Side-chain replacements in an antibody Fv modelled against a HIRAN domain-containing protein

The starting design was a 220-residue antibody Fv that sat with loops from both chains against a HIRAN domain-containing protein from Bacteroidota, covering a helical stretch and neighbouring strands and loops. All complexes were predicted, and effects on binding were computed from their interfaces rather than measured.

Target, possibly one domain of the protein: MNRTHFFKYLFLGLTGLMFFRKSRGNAQDKRCEIRLCSPFVAGFQYYDGFDVRHLLCTDDLLFLKREPANARDCYAIEVFQGEAKLGYLPRDENKVVARMMDQGVKVKARIVDIDQEESYYHKIKMKVFYEI

Starting design: VH: DVQLQESGPSLVKPSQTLSLTCSVTGDSITRGRWSWIRKFPGNRLEYMGYVSENGSTYYNPSLKSRISITRDTSKNQYYLDLNSVTTEDTATYYCANHKKDYWGQGTLVTVSA VL: DIVLTQSPATLSVTPGNSVSLSCRASQSVRQYLHWYQQKSHESPRLLIKYANMLESGIPSRFRGRGRGTRFRLSINSVETEDFGMYFCQQKLHIPSTFGGGTKLEIK

Modelled complex:
Amino acid sequence: MNRTHFFKYLFLGLTGLMFFRKSRGNAQDKRCEIRLCSPFVAGFQYYDGFDVRHLLCTDDLLFLKREPANARDCYAIEVFQGEAKLGYLPRDENKVVARMMDQGVKVKARIVDIDQEESYYHKIKMKVFYEI
Amino acid sequence: DVQLQESGPSLVKPSQTLSLTCSVTGDSITRGRWSWIRKFPGNRLEYMGYVSENGSTYYNPSLKSRISITRDTSKNQYYLDLNSVTTEDTATYYCANHKKDYWGQGTLVTVSA
Amino acid sequence: DIVLTQSPATLSVTPGNSVSLSCRASQSVRQYLHWYQQKSHESPRLLIKYANMLESGIPSRFRGRGRGTRFRLSINSVETEDFGMYFCQQKLHIPSTFGGGTKLEIK
């Protein structure tokens, strides 16, 4: 799905929420997730990831925290599960997300794939999204 | 060998700002996150917040705009400021690293007129 | 906020006997539960992290178990140095919270 289709879903998500509520039998109107990107967690080996690597599961929610004071990257976004810091959104994928978060968009993440074959370096792929 | 030590006044008047210093030796405060925790009379513990390796902060929402955690990396110290204190802020205040395997000895701060 | 309920509030035990302390969470904290010991006039001491991982330097008579909402700290053959307060802490939900503690005292 390219960026043009993604922005299309973004606009349709806002106007289409009432339509989806009717067609989906009122299960939950707030579960429409609009995907922004699907990056790997950057820097997993440098923080708390080792301590929690065996506790991470596909579909786990992750908490994103803006770190605008980061001297090395003013668009930095930290990735957490609870108090465990897993790393960052990659620098090459964080600018738009950071700007959205700075405008008050509540951006979330969910684990979608875990490569556990590496001894000390887990590759954690996440879906970065917001809800309508 | 990591050591943390709290310092500051033991008595603070209501409505004033409670200010504490944590002095860290044996590790740099630019490595990992550094926290403040307090223990009330009656053994209730409360996590207050942290300053990160890059100077960003997290504060417990229960403390909202009353709390400020800052640092001075040249002195390897980090600080707690708690504004507009009341007698309900009387507690033993601890500094600790994020993993909580190193704690300061704690300092009792009494808020009393 | 997540409430952690520790029971019993006080536990009296003769040294050499084994004990089990309970911590119950108001909602699932998965395995993000840690145990601390605090002796009189001392700082808290981390015993168990992530429900069942023994911290380095902690005697093997301490054991953590549980997941979700129900957790236990076991001490096999309690020694005189084990008396004091025990706290659980959850680190999954923001803000992180502590239990009210269990006092382990000599019978």

Numbering is sequential along each chain and follows no antibody scheme. Binder residues are marked heavy or light; all others belong to the target.

Heavy R33, heavy K99 and light R30 formed salt bridges with target D48, D51 and D60, respectively. Heavy E53 paired with K85 but lay near the like-charged E78, while heavy N54 and heavy S56 hydrogen-bonded to E67. Light Q31, light Y32 and light Y50 together covered the helix around V52 and L55, and light K91 rested against E83.

The first design carried light K91R, replacing a lysine that packed against E83 and shared a backbone hydrogen bond with it. Predicted binding was essentially unchanged, and the starting design remained the baseline. Arginine kept both contacts and added a salt bridge to E83, suggesting that charge pairing from this position offered little net benefit.

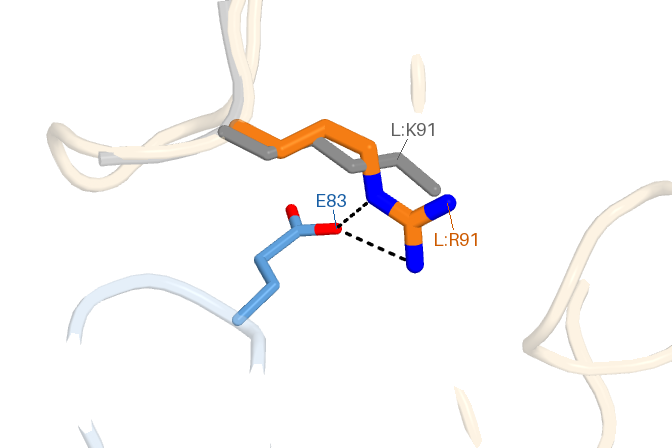
Light K91R beside target E83, with the old side chain gray, the new one orange and the target residue blue. Here and below, any dashes link polar atoms that lie close in one sampled model; the text goes by what most predictions agree on, which may be fewer bonds.

The next design combined heavy R33G/T57G with light R30Y. Heavy R33 had engaged D48 and the E83 backbone, the heavy T57 backbone had hydrogen-bonded to K65, and light R30 had held D60 and the L55 backbone. The combination was a poorer predicted binder and was set aside. Neither glycine kept a steady contact, while the tyrosine lay against D60 and Q81. The pose shifted, pairing heavy K99 with D48 but separating heavy E53 from K85. Lost salt bridges probably contributed, although no single replacement could be blamed.

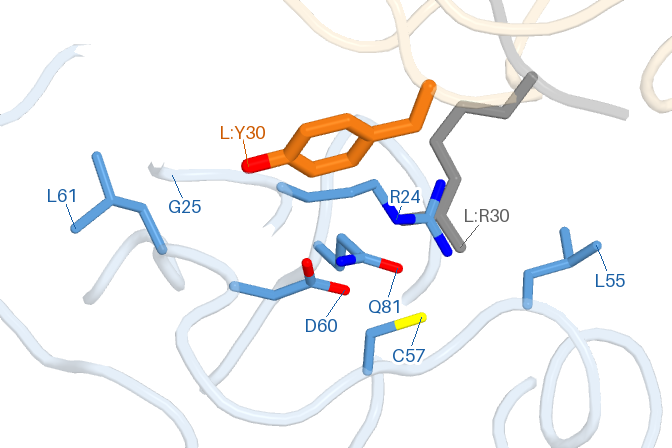
Light R30Y with nearby target residues, including L55, D60 and Q81.

Heavy T57I altered the threonine whose backbone bonded to K65. The design was expected to bind about as well as the baseline, which stayed in place. Isoleucine only grazed K65, so that hydrogen bond appeared dispensable.

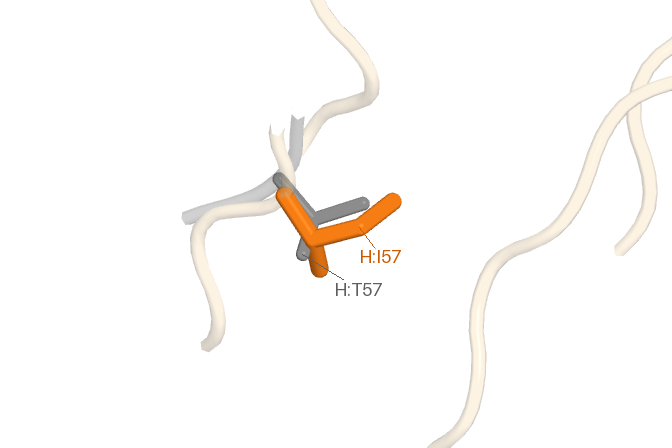
Heavy T57I, with no target residue close enough to be drawn.

Heavy R33Q replaced the arginine that linked D48 and the E83 backbone. This design was predicted to bind more weakly and was dropped. Glutamine made neither interaction and merely brushed F80. Being shorter and neutral, it presumably lacked the reach and charge to span the two sites.

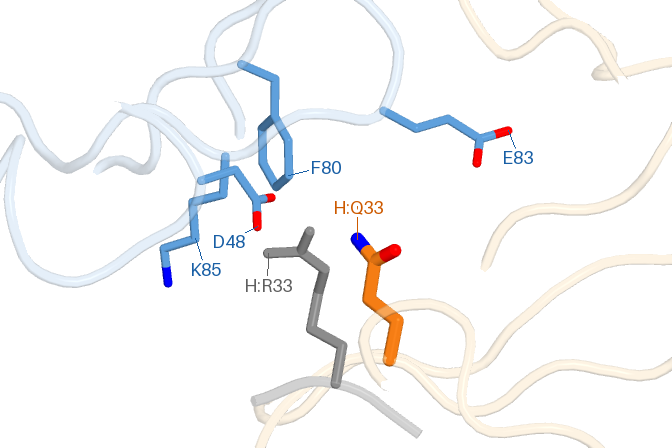
Heavy R33Q among target D48, F80, E83 and K85.

Light K91S shortened the residue that lay against E83 and bonded to its backbone. The result was expected to be a stronger binder and became the baseline. Serine preserved both contacts, and heavy S52 gained a hydrogen bond to E67. A bond between backbones needs no long side chain, so the smaller residue may have let the interface settle more comfortably.

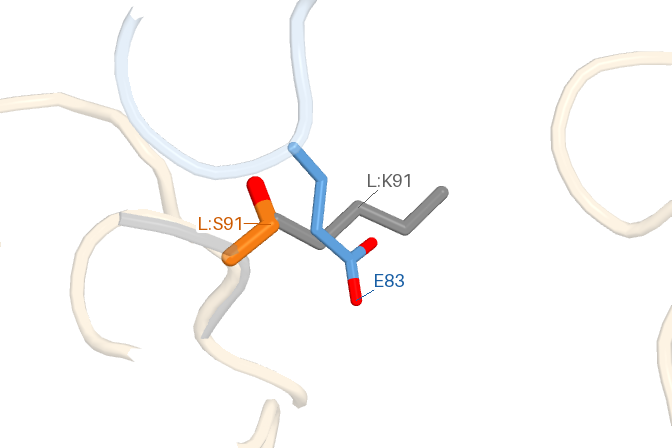
Light K91S near target E83, with the old binder laid onto the new pose.

Heavy R33V was then combined with light Y50G/S96V. Heavy R33 had held D48 and E83, light Y50 had covered D51, V52 and L55, and light S96 had packed against and hydrogen-bonded to E83. The design was a far poorer predicted binder and was discarded. It could not be placed reliably on the target, leaving its contacts unknown. Altering charge pairing, aromatic packing and hydrogen bonding at once probably removed too much support.

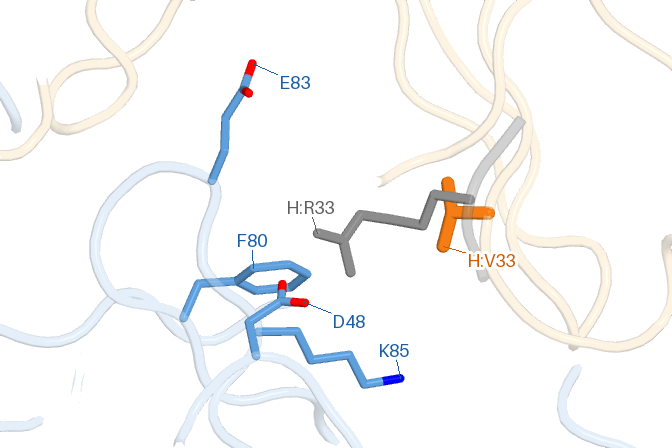
Heavy R33V laid onto the earlier design's pose, with target D48, F80, E83 and K85.

Light M53E changed a methionine that had only skimmed D51. Tighter binding was predicted, and the replacement joined light K91S in the baseline. The glutamate hydrogen-bonded to target H54. As the pose shifted, heavy K99 took over the D51 salt bridge from light K49, while heavy S52 lost its bond to E67 and heavy N54 its packing against N70. Giving the histidine a polar partner was a plausible source of the gain, though the rearrangement may also have mattered.

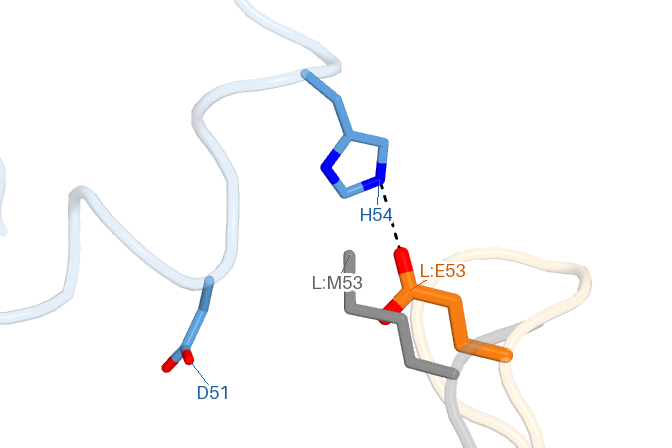
Light M53E beside target D51 and H54.

Heavy N54D put a charge on a residue that packed against E67 and hydrogen-bonded to both E67 and Y88. The design was expected to be a weaker binder and was not kept. In a shifted pose, aspartate stayed against E67 but lost both hydrogen bonds. That loss and repulsion between the carboxylates likely outweighed a new bond from heavy S56 to K65.

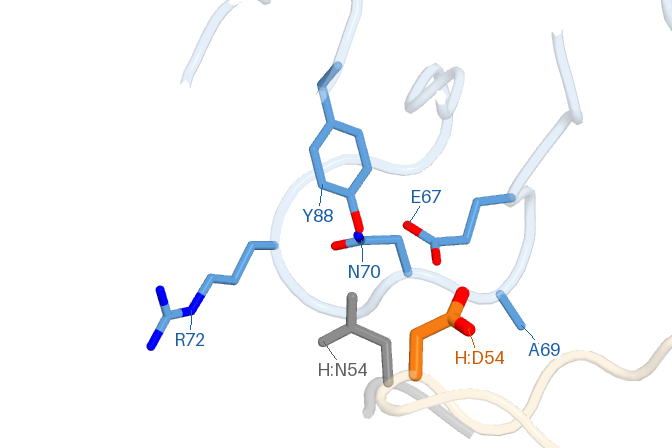
Heavy N54D among target E67, A69, N70, R72 and Y88.

Another design joined heavy S52V/E53W to light S91K. Heavy S52 had lightly touched E67, heavy E53 had paired with K85 near E78, and light S91 had held E83. It was predicted to bind far more weakly, so the baseline stood. The lysine kept the E83 contacts, but neither valine nor tryptophan found a steady partner. The pose moved, and neighbouring heavy-chain contacts with E67 and Y88 disappeared. Hydrophobic bulk may have dislodged this polar loop, although the design also undid the favorable serine replacement.

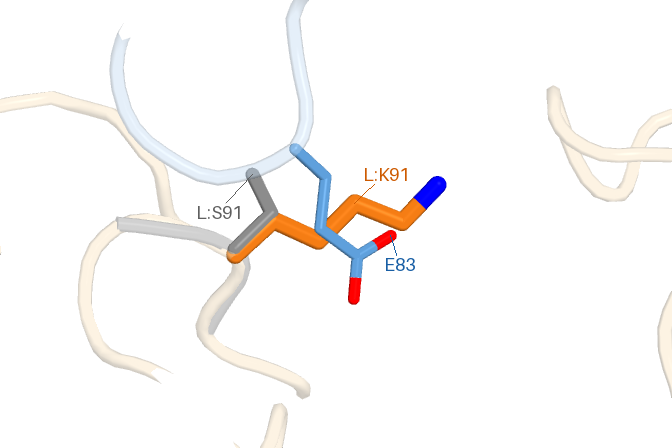
Light S91K next to target E83.

Heavy K100Y exchanged a lysine that formed a salt bridge with E83. Predicted binding stayed level with the baseline, and the replacement was not adopted. Tyrosine hydrogen-bonded to E83 and packed against it, while light S96 lost its own packing there, apparently an even trade.

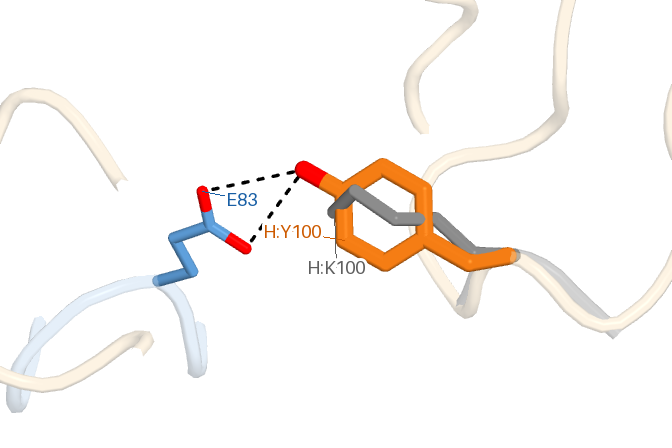
Heavy K100Y beside target E83.

In heavy K99H, the lysine paired with D51 gave way to histidine. This was neither a better nor a poorer predicted binder, and lysine was retained. Histidine made only glancing contact with D48 and D51, implying that the salt bridge added little on balance.

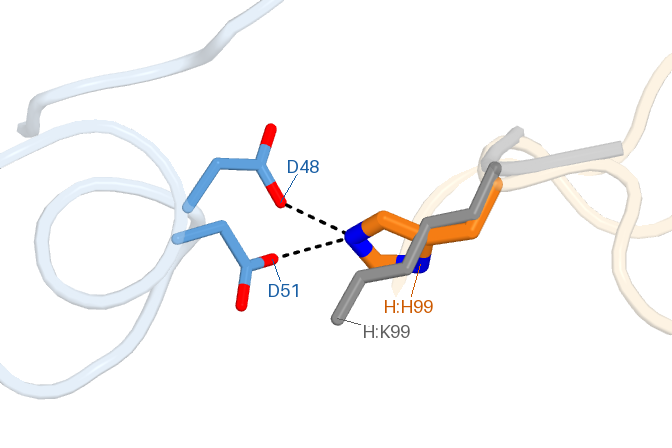
Heavy K99H near target D48 and D51.

Light Q31R replaced a glutamine resting against L55. Expected binding was much the same, leaving the baseline unchanged. Although the pose shifted, arginine also rested against L55 and formed no salt bridge. The hydrocarbon portion of either side chain probably sufficed.

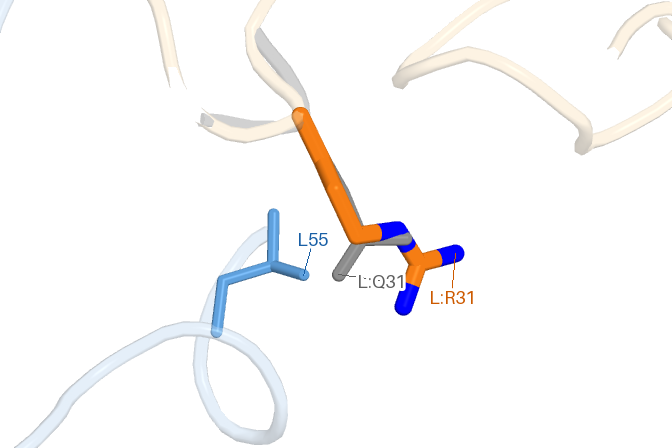
Light Q31R by target L55, with the old binder laid onto the new pose.

Heavy N54Q was next tried with light R30K/Y32F. Heavy N54 had bonded to E67 and Y88, light R30 had engaged D60 and the L55 backbone, and light Y32 had covered V52, L55 and Q81, hydrogen-bonding to Q81. The design was a better predicted binder, and all three replacements entered the baseline. Glutamine and phenylalanine kept their predecessors' packing without the hydrogen bonds, and lysine preserved both of the arginine's interactions. Heavy R33 gained packing against F80, as did light L92 against Q81. Improved packing may have outweighed the lost bonds, but the individual contributions were not separated.

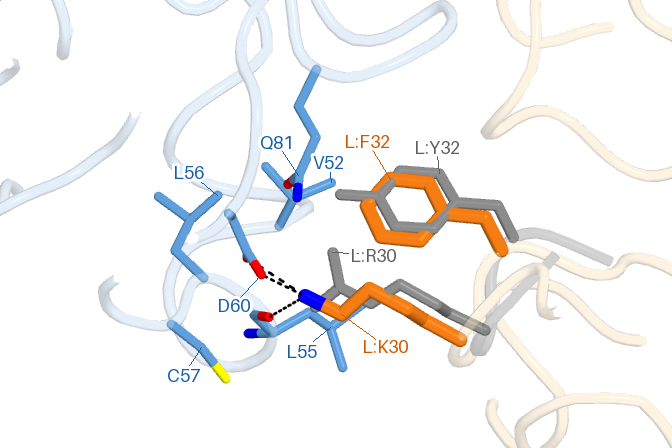
Light R30K/Y32F with surrounding target residues, including V52, L55, D60 and Q81.

Heavy Y50A removed a ring that had only marginal contact with K65 and F80. The design was expected to be a much weaker binder and was rejected. Alanine made no steady contact, and the pose shifted. Heavy K99 gained a salt bridge to D48, but heavy H98 lost its hydrogen bond to D48, heavy K100 its salt bridge to E83, and light I94 its packing against G82. The tyrosine's own contacts did not explain so large an effect; it may have braced the surrounding loops.

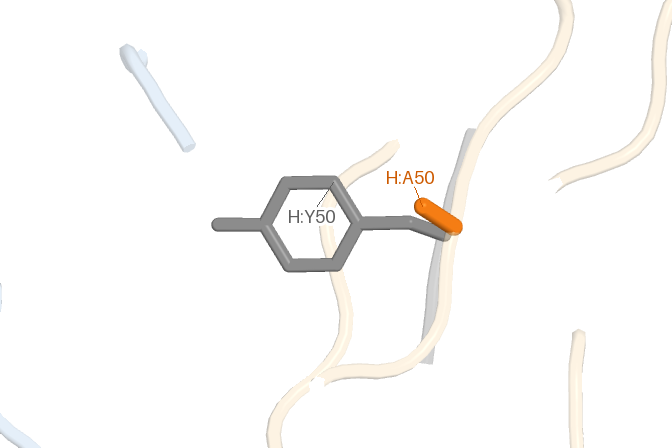
Heavy Y50A with the old binder laid onto the new pose and no target residue near enough to be drawn.

Light S91R replaced the serine that packed against E83 and bonded to its backbone. Weaker binding was predicted, and serine stayed. Arginine kept those contacts and again formed a salt bridge with E83, but light L92 lost its packing against Q81 and light I94 its packing against E83. Since arginine had earlier only matched lysine, small size seemed more valuable here than positive charge.

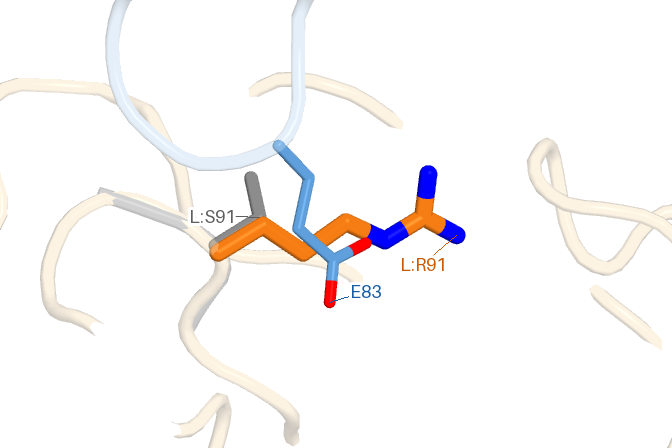
Light S91R beside target E83.

The best design overall carried heavy N54Q and light R30K/Y32F/M53E/K91S. It was predicted to bind far more tightly than the starting design, and its interface was modelled with confidence.

Final design: VH: DVQLQESGPSLVKPSQTLSLTCSVTGDSITRGRWSWIRKFPGNRLEYMGYVSEQGSTYYNPSLKSRISITRDTSKNQYYLDLNSVTTEDTATYYCANHKKDYWGQGTLVTVSA VL: DIVLTQSPATLSVTPGNSVSLSCRASQSVKQFLHWYQQKSHESPRLLIKYANELESGIPSRFRGRGRGTRFRLSINSVETEDFGMYFCQQSLHIPSTFGGGTKLEIK

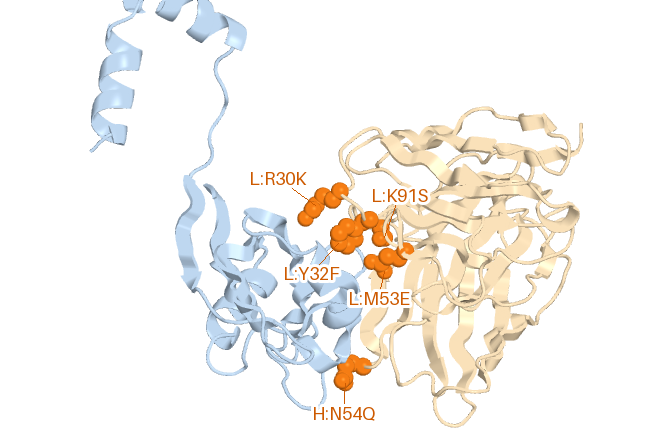
The whole final complex, with the target pale blue, the binder pale orange and side chains that differ from the start as orange spheres.

Taken together, the predictions favored a binder that met the target's acidic residues at selected positions and covered the hydrophobic patch on its helix. Arginine was preferred at heavy 33, spanning D48 and the E83 backbone, and either lysine or arginine at light 30 paired with D60. The best model placed aromatic rings at light 32 and light 50 over V52 and L55, a glutamate at light 53 toward H54, and a small serine at light 91 against E83. A neutral amide suited heavy 54, within a polar loop facing E67 and K85, and tyrosine was favored at heavy 50 despite its scant direct contact.

Heavy 57, heavy 99, heavy 100 and light 31 each tolerated a single replacement without predicted gain. The predictions disfavored losing heavy R33, truncating heavy Y50, placing an acid at heavy 54 and putting a long basic side chain at light 91. On the less direct evidence of combined replacements, they also argued against hydrophobic residues at heavy 52 and heavy 53 and against stripping the contacts of light Y50 and light S96.